# Mutating a minibinder against a Pseudovibrio PilZ domain protein

The binder covers a mixed surface of its target, a PilZ domain protein from Pseudovibrio. This surface runs from a short N-terminal helix across several loops to a group of hydrophobic strand residues, with lysines and arginines scattered along it. The binder has 69 residues and lays two helices against the target. All structures and binding outcomes described here come from computation, not from experiment.

Target sequence: MIPRPKLLEIENRDFKRHACHWPVVLLTDNFNRSCVIEDISNGGCRLLINTGKLVSGDTVKIQVPTRKLSFSGKVVWLHCEEAGIKFTSKPAKL

Starting binder sequence: MNNKGKVTVEEIEEFMDSFEKFMDDFDKWADEEIKKGGLTEEQVEDMIIDLIFANTAKMMDMIEALEAQ

Modelled complex:
């Protein structure tokens, strides 16, 4: 049995972020919204997005059309027109 | 990662540390290439994104293997 605190430490590890400007689509059960990844790391990304109707804890999908990739994530924070997303799945091909 | 048995927490931590060291070196190299005109910022962004997605996929595989045992 793997100790729960150690696994949480791995999952919450802070990674260096890299600036980028990638147009993507955020999908929820209720709506789709065009947005931009402003930075990305091994653990997640920061979106420039209209945050209306988003709530911390929401499960989302993010599609990266230029790469024909998608991944799942969880909204971990919202601030003004920014949202922090933690990756919850591997990138998958569209 | 060539695992013949179990993935350990220590293995995952070493993988994460190695990737961060690699990315630090890559960032320094890429900055020099941009300054001397060898690469554009767009080219470096594409390389960084590819590296991050590949690393994320591998890390998730290792975590999944760890949780399954």
């Amino acid at each position: 049995m793997i100790p729960r605190p150690k696994l949480l430490e791995i999952e919450n590890r802070d990674f260096k972020r890299h600036a980028c400007h990638w147009p993507v689509v955020l999908l929820t059960d209720n709506f789709n919204r065009s947005c931009v990844i402003e930075d990305i790391s091994n653990g997640g990304c920061r979106l420039l997005i209209n945050t209306g109707k988003l709530v911390s804890g929401d499960t989302v999908k993010i599609q990266v059309p230029t790469r024909k990739l998608s991944f799942s994530g969880k909204v971990v924070w919202l601030h003004c027109e920014e949202a922090g997303i933690k990756f919850t799945s591997k990138p998958a091909k569209l | 990662m060539n695992n013949k048995g179990k993935v350990t927490v220590e293995e995952i931590e070493e993988f994460m540390d190695s990737f961060e060291k690699f990315m630090d070196d890559f960032d320094k190299w890429a900055d020099e290439e941009i300054k001397k005109g060898g690469l554009t910022e767009e080219q470096v962004e594409d390389m960084i994104i590819d590296l991050i997605f590949a690393n994320t996929a591998k890390m998730m595989d290792m975590i999944e293997a760890l949780e399954a045992q």

At the start, binder helix 1 follows the target from K6 to H18. Helix 2 covers target W22, I40, L69 and F71, the loop at N42, and the stretch from F87 to P91. Each variant is made from the best design so far and compared with it, and its mutations carry forward only where stated.

1. M60E puts an acid in place of a helix 2 methionine that rests against target F87, T88, S89 and K90. Predicted affinity decreases sharply. The variant cannot be placed reliably on the target, so its contacts are unknown. A likely reason is the cost of taking a charged group out of water at a site suited to nonpolar side chains.

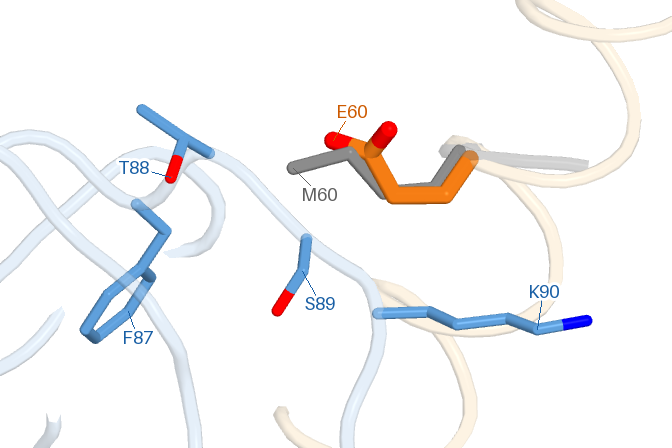
M60E beside target F87, T88, S89 and K90, with the old side chain gray, the new one orange and target residues blue. Throughout, dashed lines are the polar contacts of just the one model drawn; the text goes by what most predictions agree on, which may be fewer bonds.

2. I48Y enlarges a helix 2 isoleucine that touches target H18. The mutation is expected to reduce affinity. No dependable bound arrangement emerges, though tyrosine may simply be too bulky for the space beside the histidine.

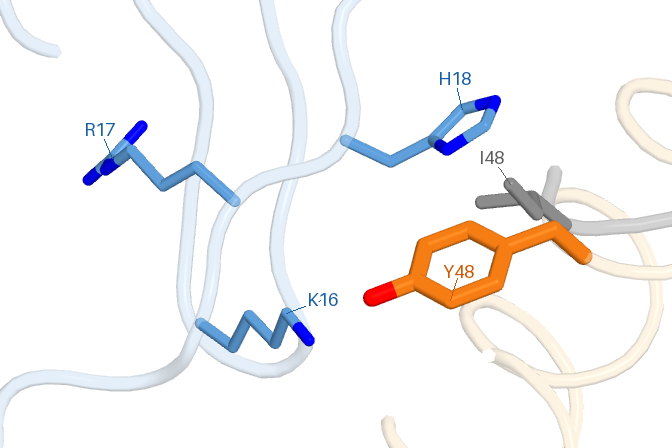
I48Y with target K16, R17 and H18.

3. E20Q + M59S alters both helices. Binder E20 forms a salt bridge with target R13 and touches F15, while binder M59 lies against target F15 and N42. Predicted affinity is about the same. Q20 stays against target F15 and hydrogen-bonds to R13 and the backbone of D14, and S59 hydrogen-bonds to target N42. These polar contacts may offset the lost salt bridge and packing.

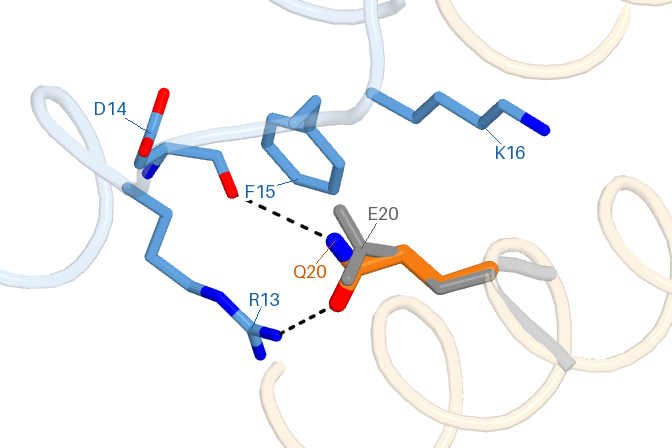
E20Q with target R13, D14, F15 and K16.

4. L66V shortens a leucine near the end of helix 2 that contacts target I2. Expected affinity hardly moves. Valine still reaches the same isoleucine, which suggests that a smaller hydrophobic group suffices at this edge.

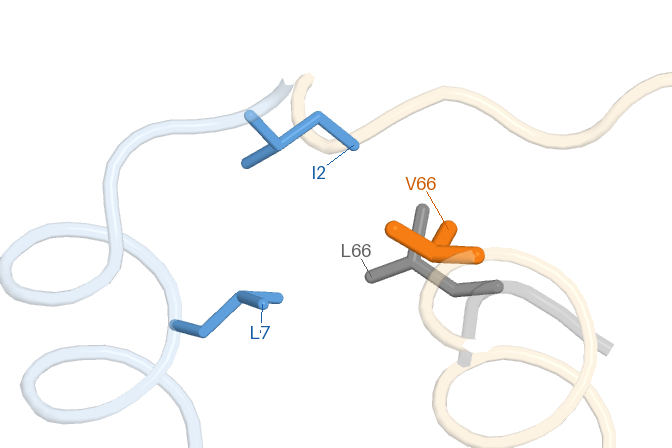
L66V with target I2 and L7.

5. A57S adds a hydroxyl to a helix 2 alanine that sits against target K90. Predicted affinity is essentially unchanged. Serine keeps that contact and gains no hydrogen bond of its own, so either small side chain seems to fit.

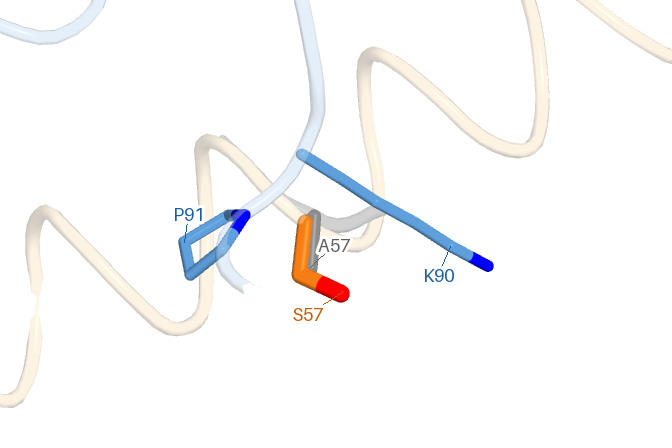
A57S with target K90 and P91.

6. E13L + M59R replaces a helix 1 glutamate, salt-bridged to target K6, and the helix 2 methionine beside target F15 and N42. Predicted affinity increases, and both mutations carry forward. L13 lies along target E9, I10 and R13, while R59 touches target N42 and hydrogen-bonds to its backbone. Binder E20 trades its salt bridge with target R13 for a hydrogen bond to the backbone of target K16. The leucine's packing or the arginine's reach to the backbone could be responsible, but this variant cannot separate them.

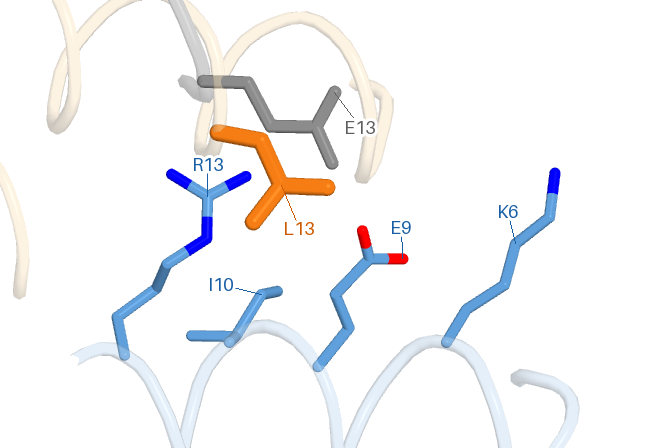
E13L with target K6, E9, I10 and R13.

7. V9E + F53M changes a helix 1 valine touching target K6 and I10, and a helix 2 phenylalanine set among target I40, L69, F71 and P91. The pair leaves predicted affinity about level. E9 touches only target K6, and M53 settles against target F87 and P91. Flexible methionine may find enough alternative packing to stand in for the ring in this setting.

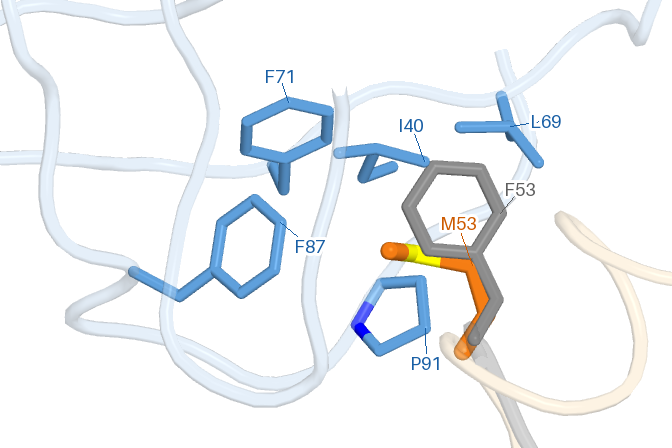
F53M with target I40, L69, F71, F87 and P91.

8. V9F gives an aromatic ring to the same binder position, where valine meets target K6 and I10. No real change in affinity is predicted. F9 keeps those partners and adds target E9, but binder L13 loses touch with target I10. The ring seems to redistribute packing more than add to it.

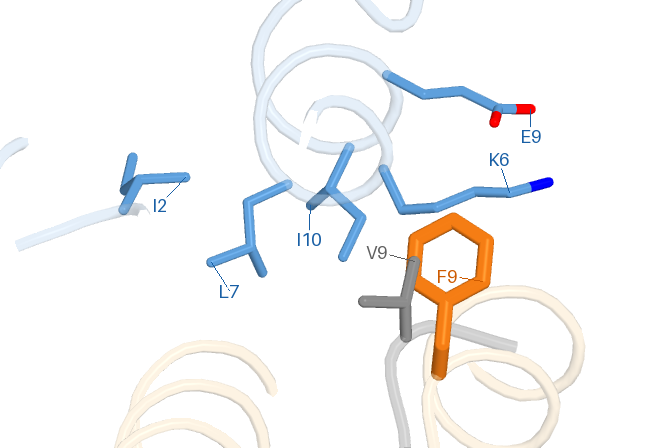
V9F with target I2, K6, L7, E9 and I10.

9. E45L removes the charge from a helix 2 residue that leans on target C20. Predicted affinity holds steady. Leucine makes the same contact, which apparently depends little on charge.

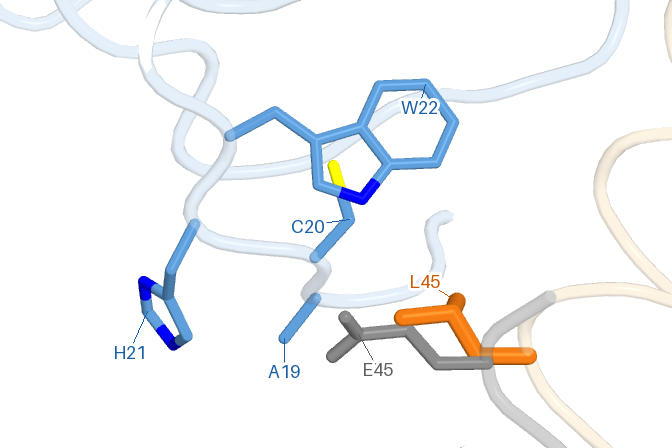
E45L with target A19, C20, H21 and W22.

10. L13M exchanges the binder leucine lying along target E9, I10 and R13 for an unbranched side chain. The variant is expected to bind about equally well. Methionine retains only the contact with target E9, so the leucine's wider packing probably contributes little.

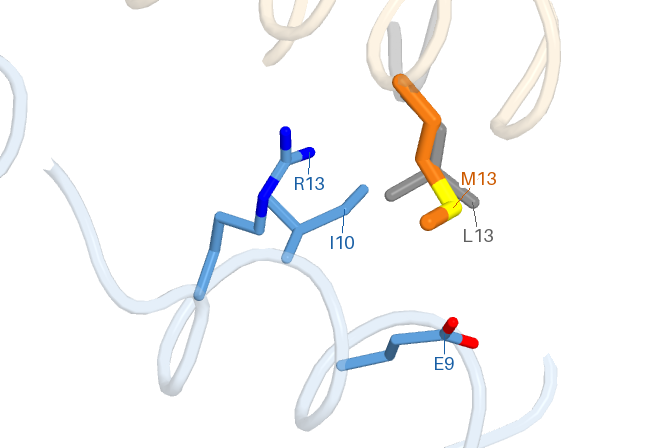
L13M with target E9, I10 and R13.

11. L13E + D46F restores glutamate where leucine meets target E9, I10 and R13, and replaces a helix 2 aspartate salt-bridged to target R67. Predicted affinity stays much the same. E13 only grazes target R13, while F46 lies against target W22 and R67, and binder E20 regains its bridge to target R13. This hints that M59R matters more than E13L in variant 6, although F46 could be masking a loss.

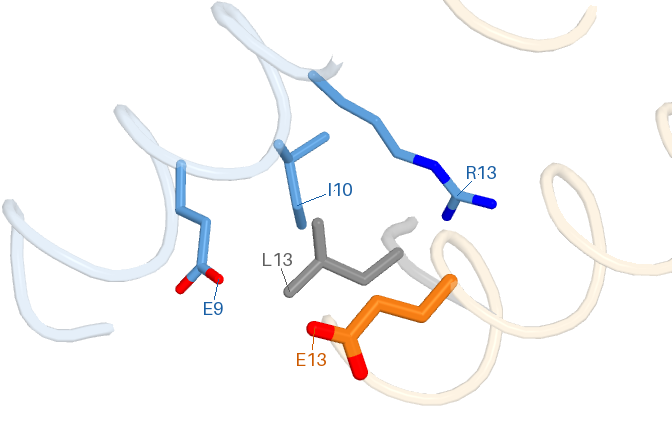
L13E with target E9, I10 and R13.

12. D27L places a hydrophobic residue on helix 1 where aspartate forms a salt bridge with target K16. Predicted affinity decreases. Leucine finds no lasting partner on the target, and binder E45 loses contact with target C20. The charge pair appears to be useful, and a nonpolar group has nothing here to pack against in exchange.

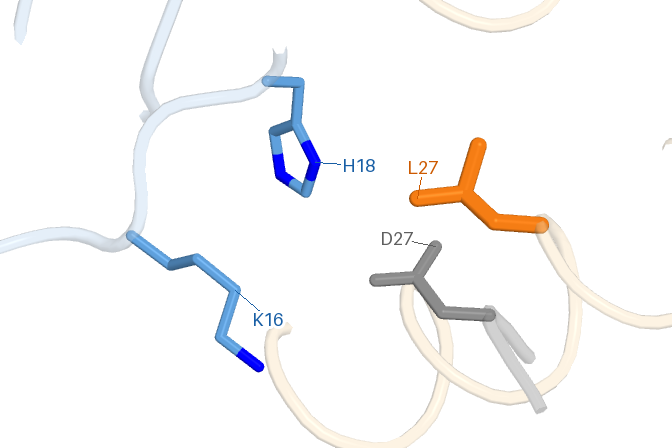
D27L with target K16 and H18.

13. M60F introduces a ring where the binder's methionine meets target F87, T88, S89 and K90. The mutation is expected to enhance affinity, and it joins the best design so far. Phenylalanine touches the same residues, and binder M23 gains a contact with target H18. A broad, rigid ring probably fills the site more fully and gives up less freedom on binding. A preference for nonpolar bulk also fits the result for glutamate in variant 1.

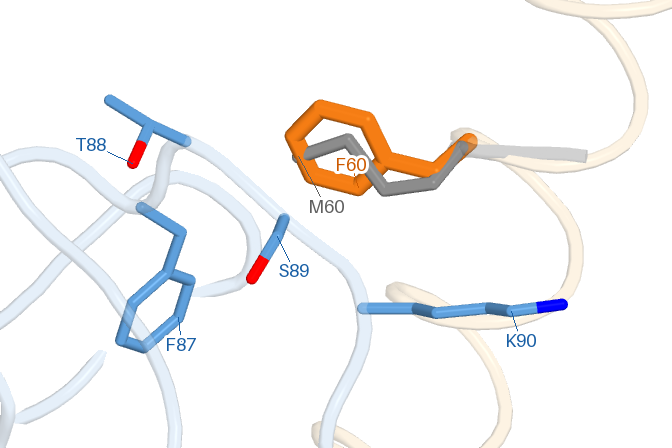
M60F with target F87, T88, S89 and K90.

14. I49M lengthens a helix 2 residue in contact with target W22 and I40. Predicted affinity shows no clear shift. Methionine stays on target W22 but leaves I40 for V64 and R67, seemingly an even exchange of packing partners.

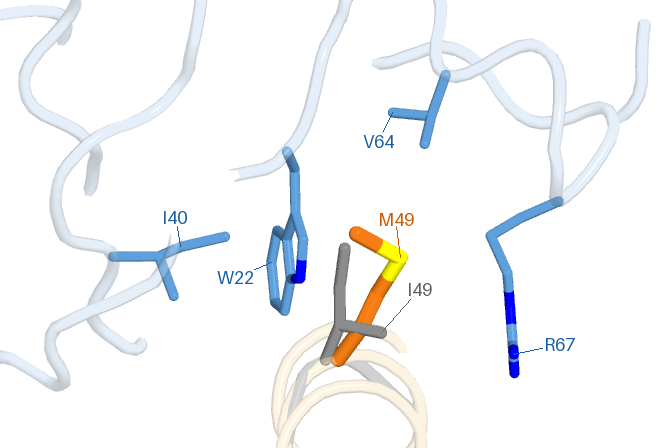
I49M with target W22, I40, V64 and R67.

15. I48A trims the binder isoleucine beside target H18 to a methyl side chain. A decrease in predicted affinity follows. Alanine still touches the histidine, but binder I52 now contacts target H18 and loses I40, and binder D46 parts from target W22. The vacated space may disturb neighboring packing. Together with I48Y, this suggests a site suited to a medium-sized hydrophobic residue.

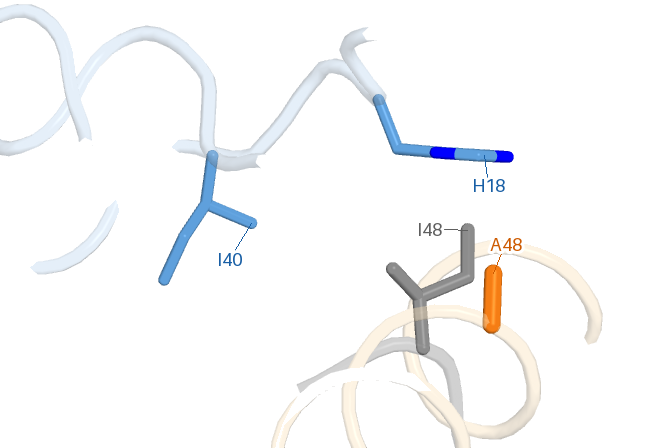
I48A with target H18 and I40.

16. D50E extends by one methylene a helix 2 aspartate that forms a salt bridge with target R67. Predicted affinity increases greatly, and the mutation is kept. Glutamate lies against target R67 and forms salt bridges with both R67 and K93. Nearby, binder I49 gains target V64 and F71, and binder F53 gains target A92. The extra reach probably lets the acid engage both bases while its hydrophobic neighbors seat more closely.

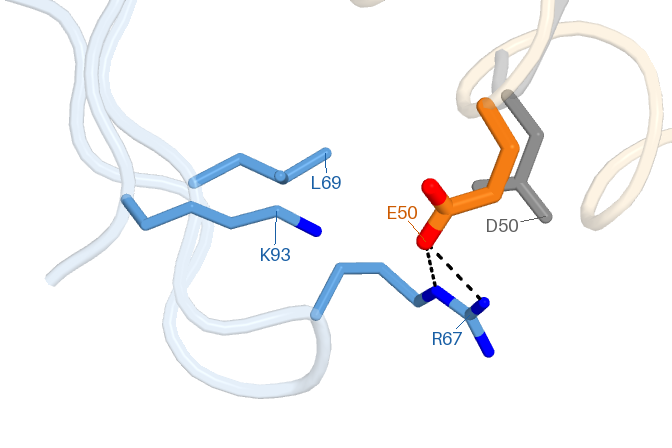
D50E with target R67, L69 and K93.

17. F53M + T56A changes the middle of helix 2. Binder F53 now contacts target L69, F71, P91, A92 and K93, while binder T56 touches target F87 and P91 and hydrogen-bonds to the backbone of N42. The pair is expected to reduce affinity substantially. M53 no longer reaches target A92 or K93, A56 loses the hydrogen bond and only brushes target N42 and P91, and binder I49 loses target V64 and F71. Either mutation, or both, could account for the drop.

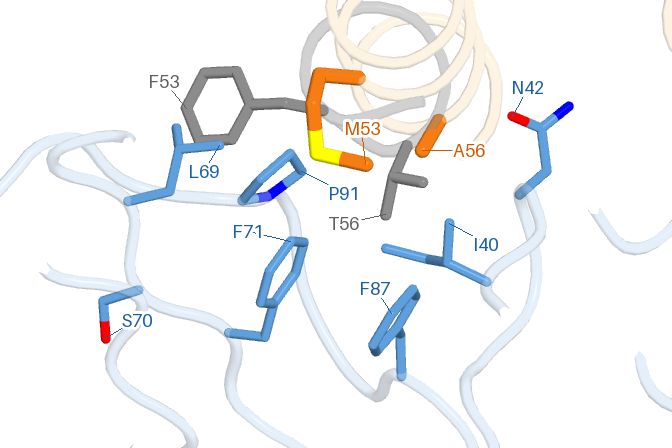
F53M + T56A with target I40, N42, L69, S70, F71, F87 and P91.

18. F60M returns methionine to the position where the binder's ring meets target F87, T88, S89 and K90. Predicted affinity decreases steeply. Methionine has the same partners, yet binder I49 loses target V64 and F71, and binder F53 loses target A92. These are the contacts that appear with D50E, so F60 and E50 may cooperate in seating helix 2.

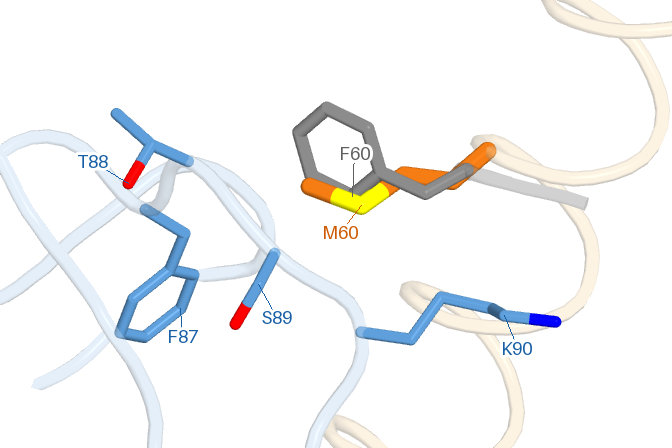
F60M with target F87, T88, S89 and K90.

19. M16V + F53M shortens a helix 1 methionine touching target I10, R13 and F15, and replaces the ring beside target L69, F71, P91, A92 and K93. The result is a large decrease in predicted affinity. V16 loses target I10, M53 loses target A92 and K93, and binder I49 again parts from target V64 and F71. F53M is shared with variant 17 but tolerated in variant 7, so the ring may matter more once F60 and E50 are present. Since F53M is never made alone, the accompanying mutations could also be the cause.

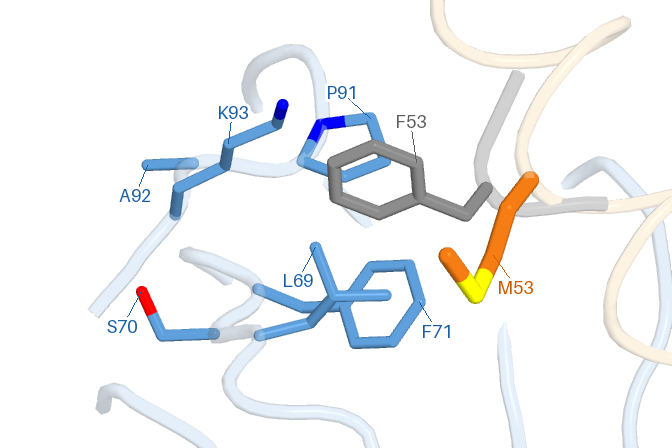
F53M with target L69, S70, F71, P91, A92 and K93.

The best design overall is variant 16, which carries E13L + D50E + M59R + M60F. Its predicted affinity is far higher than that of the starting design, and its interface is modelled with confidence.

Final binder sequence: MNNKGKVTVEEILEFMDSFEKFMDDFDKWADEEIKKGGLTEEQVEDMIIELIFANTAKRFDMIEALEAQ

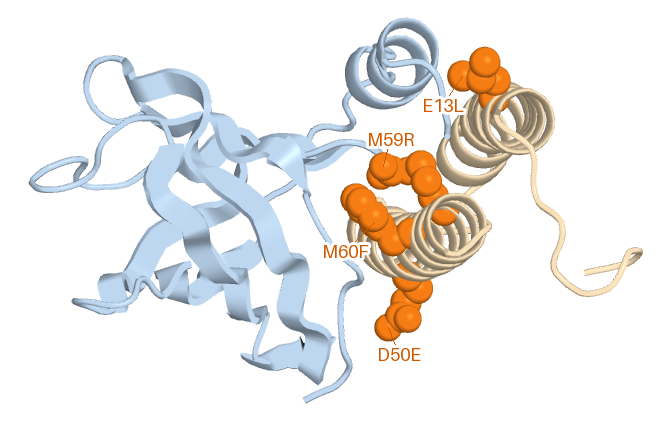
The whole final complex, with the target pale blue, the binder pale orange and the side chains of E13L + D50E + M59R + M60F as orange spheres.

Against this target, the predictions favor a closely seated helix 2 with hydrophobic packing flanked by salt bridges. The clearest preferences are phenylalanine at binder position 60, against target F87 to K90, and glutamate at position 50, long enough to reach target R67 and K93. They also favor a medium hydrophobic residue such as isoleucine at 48, beside target H18, and an acid at 27 on helix 1, facing target K16. Less certainly, because the evidence comes from paired mutations, they support binder F53 over target L69 and F71, binder M16 against target I10, and binder T56 and R59 as hydrogen-bond partners for the backbone of target N42.

Binder positions 9, 13, 45, 49, 57 and 66 accept the substitutions tried with little predicted effect. The changes that the predictions disfavor are an acid or a return to methionine at 60, a much larger or smaller residue at 48, a hydrophobic residue in place of the acid at 27, and loss of the ring at 53 together with a smaller side chain at 16 or 56.